# Minibinder mutations against a MarR-type helix-turn-helix protein

An isoleucine set among arginines was the most distinctive residue of the site on this target, an HTH marR-type domain-containing protein from Alphaproteobacteria. No binding measurements entered this account; every structure and effect was predicted.

Target sequence: MANQRPDLLARRLVRDMMIYTRGVKMRWVPLETVARRLVLKDANATSAALALAESEGWLTVKDGESLCLTDAGRQMAKL

Starting minibinder, 73 residues: MAKLSEEDLEELERAVSESPEGPLEAAFRFTKRFLERNPEIAREFAGFPDDSFEQIVKRAALEFLDQLDERRQ

Modelled complex:
Amino acid sequence: MANQRPDLLARRLVRDMMIYTRGVKMRWVPLETVARRLVLKDANATSAALALAESEGWLTVKDGESLCLTDAGRQMAKL
Amino acid sequence: MAKLSEEDLEELERAVSESPEGPLEAAFRFTKRFLERNPEIAREFAGFPDDSFEQIVKRAALEFLDQLDERRQ
């Protein structure tokens, strides 16, 4: 399996969060819930994408288990 | 995984760029219409037996946006 594009998957994660939180601030969503919705099967690719989204400031990740969309993430999802 | 043709990607890009509601809503409308016209393709985005059509549309829309982003890079 070729290495997935972490930048594409990071954007997909942020967009999924935007859809399902409807942009509401301080809304924490379990990673498992997002991974299920997107049918994510590669934990290493998912971890790399989360690291990228966190480094870009699009998501906050708590304990590797929960995701929260930031203001920057909301702006990225509007582009 | 289903890939949009260049013609469909151009239509999606136009819908996204022209939408006052933003790219996500535009992608949903485009994708819903696309999958209604191409139900065999909708089956490719079904992840679970209990997936609703709306869930399938949202999943596909995000993957179509990936294709648009990939094309620009």

That isoleucine, target I19, shared a helical surface with target R12, R15 and D16, and target R36 and R37 lay nearby. The binder faced the site mainly with helix 4, joined by part of helix 2 and a loop. A script chose the mutations, and each mutant was built from and compared with the reference, meaning the best design so far. Residues belong to the binder unless marked as the target's.

1. Q55K and L62I both altered helix 4. Q55 had no lasting contact with the target, whereas L62 lay against target R12, R15, D16 and I19. The pair was predicted to diminish binding greatly, and no reliable bound arrangement emerged. Isoleucine's branch near the backbone may have fitted poorly, or the lysine may have been repelled by the target's arginines.

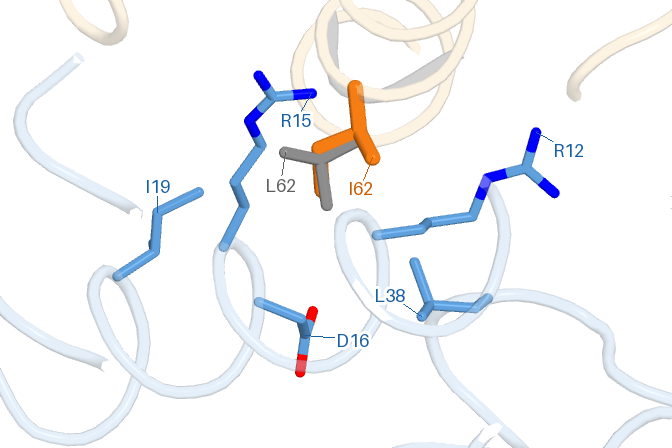
L62I beside target R12, R15, D16 and I19, with the old side chain in gray, the new one in orange and target residues in blue. Each close-up shows one of several predicted models, with close polar atoms joined by dashes; the text goes by what most predictions agree on, which may be fewer bonds.

2. K58H replaced a helix 4 lysine that rested on target I19 and Y20. The calculation disfavored it. The histidine hydrogen-bonded to target D16 and touched target I19 and R37, while the loop residue D50 lost its salt bridge to target R36. In this background, the new hydrogen bond apparently did not repay what was given up.

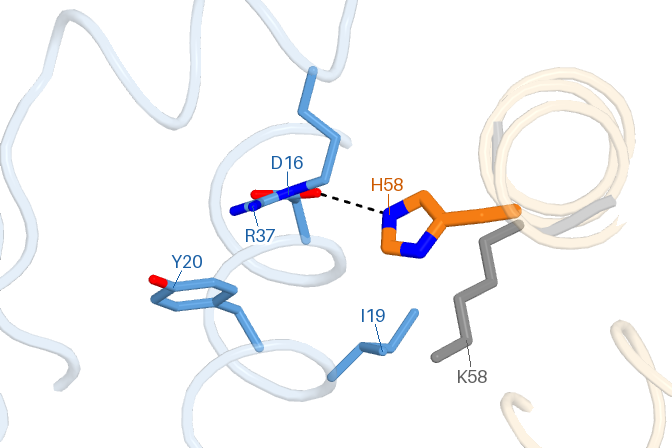
K58H with target D16, I19, Y20 and R37.

3. L65A shortened a helix 4 leucine that leaned on target R15. This mutation was expected to reduce affinity sharply, and the binder could no longer be placed with confidence. Alanine suits helices well, so the likelier cause was the loss of nonpolar bulk against the arginine's long side chain or within the binder itself.

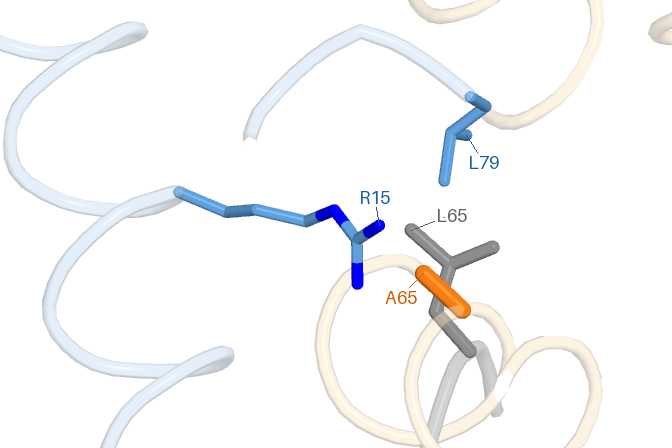
L65A near target R15 and L79.

4. L24Y in helix 2 came with R59K in helix 4. L24 had touched target R15 and M18, while R59 had hydrogen-bonded to the backbone of target R37 and lain against target V39. The mutant was far inferior by the score and gave no dependable complex. Tyrosine may have been too bulky, or lysine a poor stand-in for arginine at the target backbone.

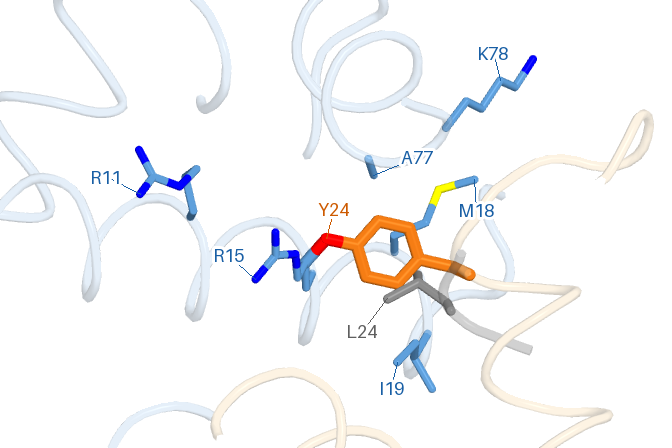
L24Y among target R15, M18, I19 and A77.

5. F48Y added a hydroxyl to the loop phenylalanine that sat against target R36. It was predicted to boost binding and became the reference. The ring kept that contact and reached target V39, and the residue now hydrogen-bonded to the backbone of target R36. That bond plausibly explained the gain, which came although D50 lost its salt bridge and Q73 its hydrogen bond to target R5.

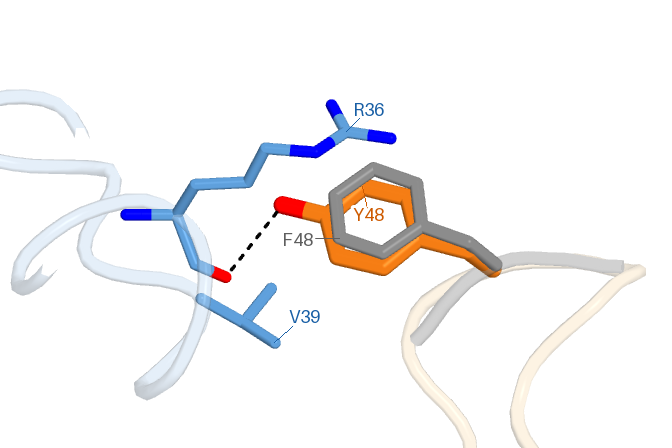
F48Y next to target R36 and V39.

6. E70Y exchanged a glutamate late in helix 4 that touched target L8. Predicted affinity was essentially unchanged, and the mutation was not kept. The tyrosine lay against target R5 and L8, the D50 salt bridge returned, and Y48 lost touch with target V39. These shifts may have cancelled, or this edge of the site may have mattered little.

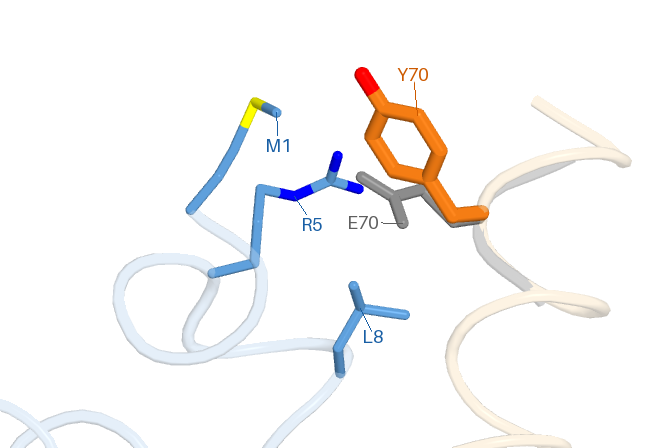
E70Y with target M1, R5 and L8.

7. P23E and E63L were made together. P23 in helix 2 had rested on target K78 and L79, and E63 in helix 4 had lain along target R12 in a salt bridge. The calculation rated the mutant about level with the reference, which stayed. E23 formed a salt bridge with target R15, and L63 kept contact with target R12, so one ion pair may have substituted for another.

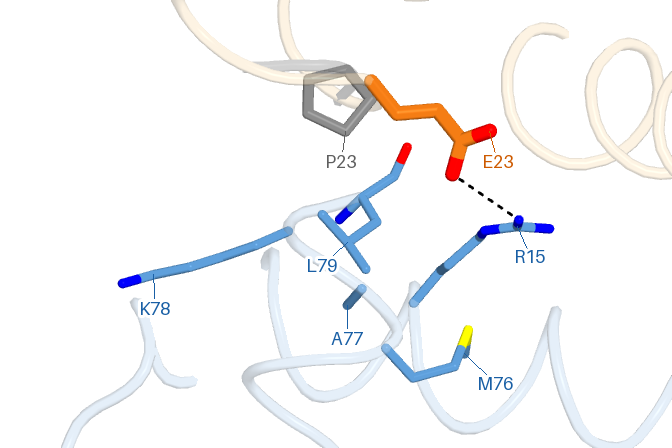
P23E near target R15, K78 and L79.

8. K58H and E63L were next combined on the Y48 background, where K58 touched target I19 and E63 paired with target R12. Together they were expected to enhance affinity, and both were carried forward. H58 hydrogen-bonded to target D16 and touched target I19 and R37, L63 lay along target R12, and Q73 regained its bond to target R5. Neither mutation had brought a gain in its earlier mutant, so the benefit probably depended on their pairing or on the background.

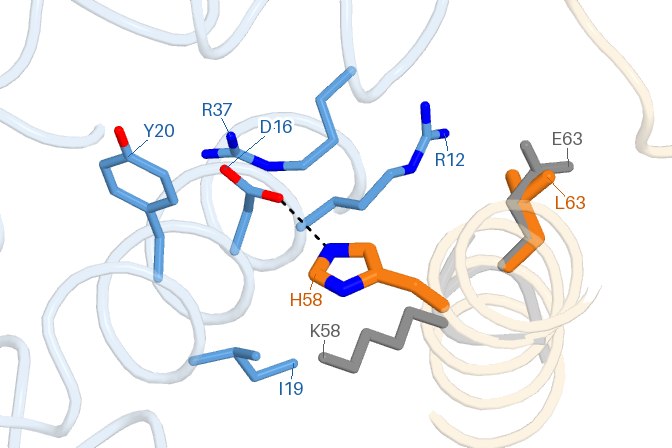
K58H and E63L with target R12, D16, I19 and R37.

9. L63F enlarged the leucine on target R12, and Q73L replaced the terminal glutamine, which had hydrogen-bonded to target R5 and D7. The calculation strongly disfavored the result. F63 only grazed target R12, and L73 rested on target R11 instead of its former partners. A rigid ring may have suited the arginine less well than leucine did, though the lost hydrogen bonds could also have contributed.

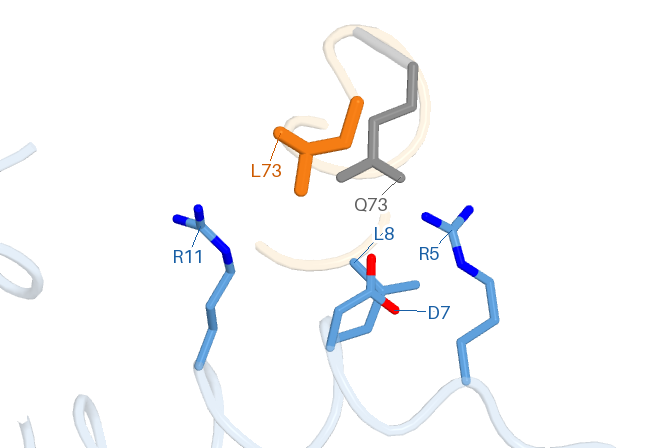
Q73L beside target R5, D7, L8 and R11.

10. L24I reshaped the leucine on target R15 and M18, while D66I removed a helix 4 aspartate that formed a salt bridge with target R12. A large drop in affinity was predicted, with no trustworthy placement of the binder. Either the altered branching or the missing negative charge could have been responsible.

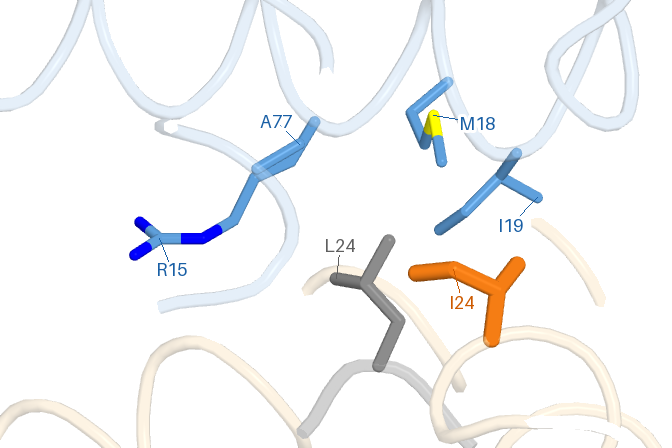
L24I with target R15, M18, I19 and A77.

11. H58Q and L63F changed the histidine that engaged target D16, I19 and R37 and the leucine on target R12. By the score, this mutant was inferior. Q58 touched only target I19, and F63 hardly met target R12. In addition, F28 of helix 2 left target I19, and Q73 lost its bond to target D7. Glutamine seemingly could not reproduce the histidine's hydrogen bond, although its share of the loss was not isolated.

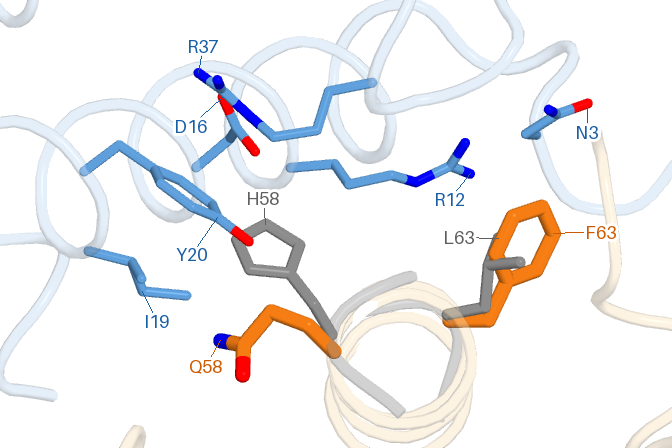
H58Q and L63F among target R12, D16, I19 and R37.

12. Q55L and A61R changed two helix 4 residues that had made no consistent contact with the target. The mutant was superior by the score and became the reference. L55 lay against target R37, R61 reached target I19, and H58 settled against target D16. Meanwhile F28 left target I19, and the hydrogen bonds from Y48 to target R36 and from Q73 to target R5 disappeared. Broader packing along helix 4 probably outweighed these losses, but neither mutation could be credited alone.

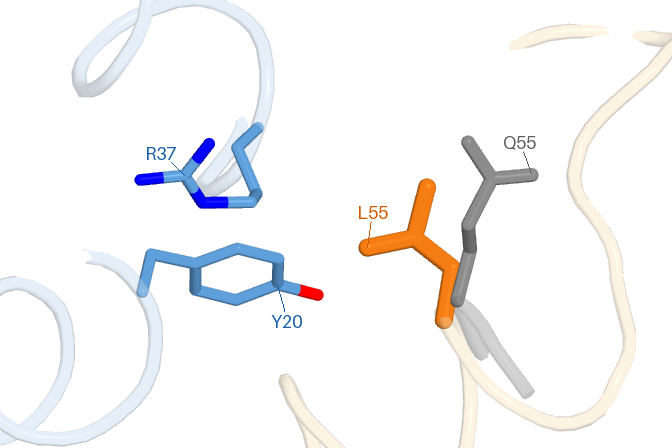
Q55L next to target Y20 and R37.

13. P23G removed the proline ring that rested on target K78 and L79. It was expected to reduce affinity. Glycine scarcely reached target L79, and added contact between D66 and target R12 did not compensate. The likely costs were lost packing at the target's C-terminus and a more flexible helix 2.

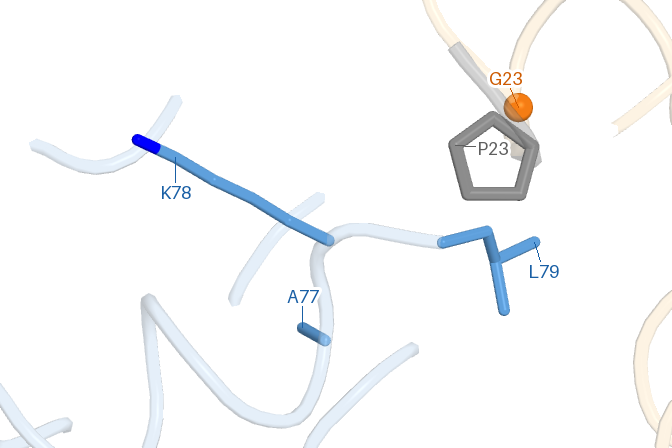
P23G near target A77, K78 and L79.

14. R61E reversed the charge of the arginine on target I19, and D66H replaced the aspartate that touched target L8 and paired with target R12. The two were predicted to diminish binding severely. No convincing complex was obtained, so new contacts could not explain the result. Loss of the salt bridge was a plausible cause, as in mutant 10, but the charge reversal may also have mattered.

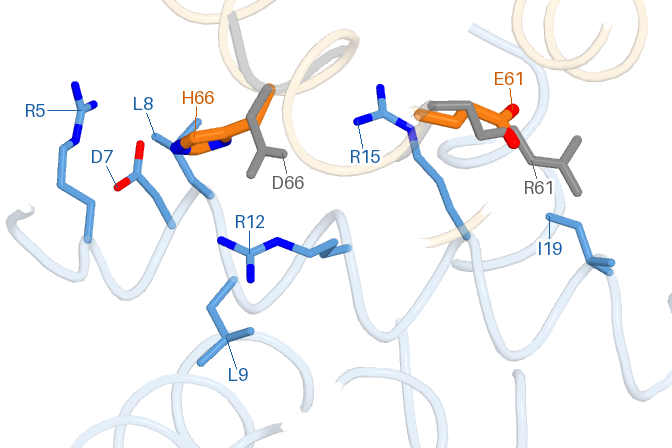
D66H and R61E, laid onto the reference's pose, with target L8, R12, R15 and I19.

15. H58F replaced the histidine that hydrogen-bonded to target D16 and touched target I19 and Y20, and L63H replaced the leucine on target R12. The pair was heavily disfavored by the calculation, which left the binding mode uncertain. Phenylalanine's ring could offer the aspartate no hydrogen bond, and a polar ring may have been a poor substitute for L63.

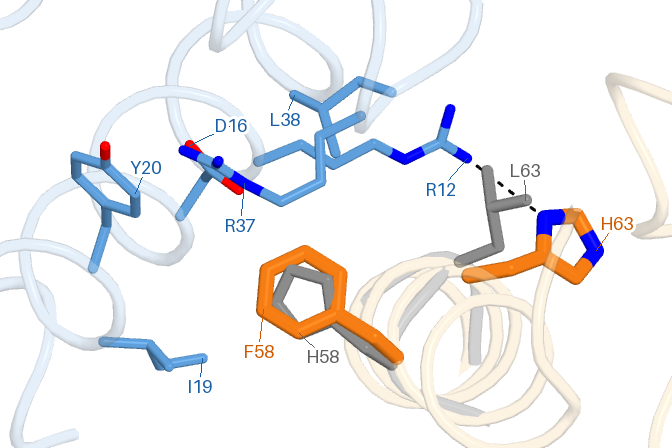
H58F and L63H beside target R12, D16, I19 and Y20.

16. Y48H shrank the loop ring on target R36, and D66I replaced the aspartate at target L8 and R12. The mutant scored as inferior to the reference. H48 made no stable contact, and I66 lay against target L8, R11 and R12 without a salt bridge. L24 shifted from target R15 and M18 to target L79, and P23 left target K78. New nonpolar contacts apparently could not make up for those surrendered.

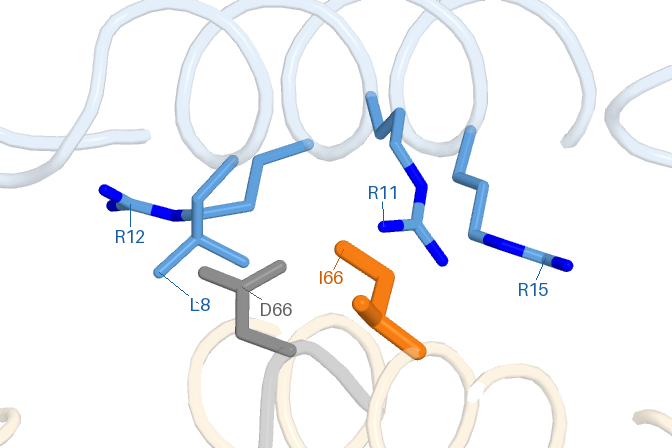
D66I with target L8, R11, R12 and R15.

17. Y48W and L63W put tryptophans in place of the tyrosine on target R36 and the leucine on target R12. They were expected to reduce affinity. Each tryptophan kept the same partner, so the contacts did not explain the decline. The extra bulk found nothing new to touch.

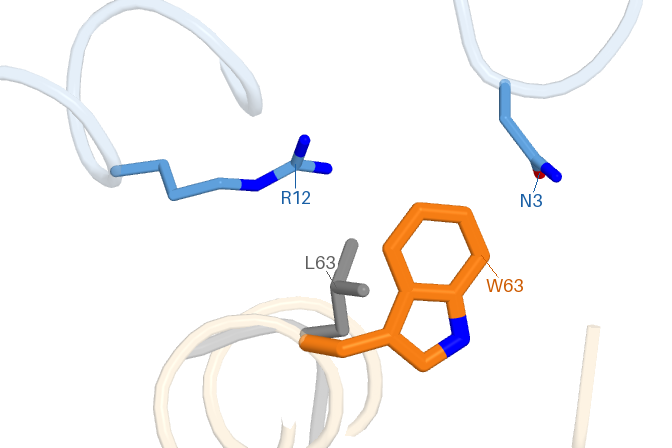
L63W near target N3 and R12.

18. L24Y and L62T replaced two leucines, the first lying on target R15, M18 and I19 and the second on target R12, R15 and D16. Predicted binding fell steeply. Y24 hydrogen-bonded to the backbone of target A77 and T62 to target R12, but both left target R15. P23, L63 and E70 also lost contacts, although the D50 salt bridge returned. The added polar bonds seemed a poor exchange for close leucine packing.

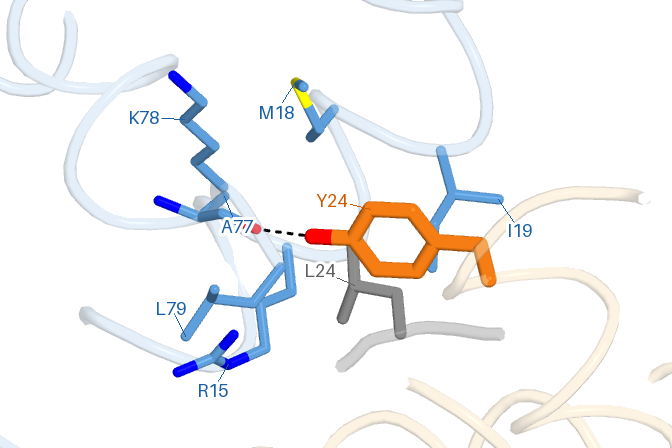
L24Y among target R15, M18, I19 and A77.

The best design overall was mutant 12, which carried F48Y, Q55L, K58H, A61R and E63L. It was far superior to the starting design by the score, and its interface was predicted with confidence.

Final sequence: MAKLSEEDLEELERAVSESPEGPLEAAFRFTKRFLERNPEIAREFAGYPDDSFELIVHRARLLFLDQLDERRQ

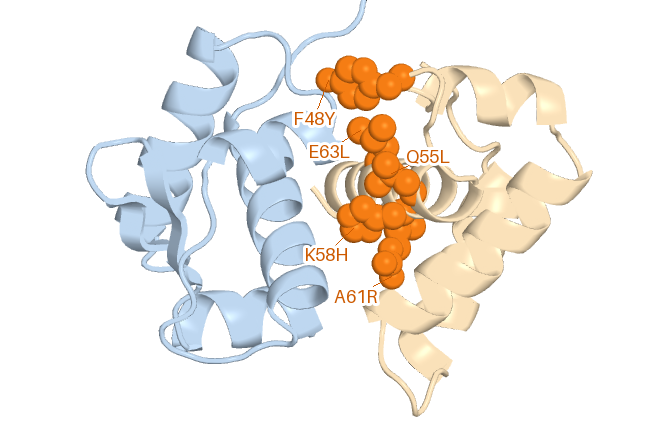
The whole final complex, with the target in pale blue, the binder in pale orange and side chains that differ from the start as orange spheres.

The predictions favored a binder that laid leucines along the target's arginines, whose long side chains offer packing surface as well as charge. L24, L62 and L65 surrounded target R15, and every mutant that altered one of them fared far worse, although only L65 was tested alone. Leucines also suited position 63 against target R12 and position 55 against target R37, each introduced as half of a favored pair.

Around that core, the calculation preferred proline to glycine at position 23 and tyrosine at position 48 against target R36. It favored a histidine at 58 hydrogen-bonded to target D16, but only in the company of Y48 and L63. The best design also had a long side chain at 61 reaching target I19, R59 bonded to the backbone of target R37, and an aspartate at 66 paired with target R12, though none of these was varied alone. The salt bridges of D50 and E63 appeared dispensable, and that of D69 with target R15 went untested.

The predictions argued against shortening or reshaping the central leucines and, on the evidence of paired mutations, against rings at position 63 or removal of the charge at 66. They gave no reason to trade the central leucine packing for extra hydrogen bonds.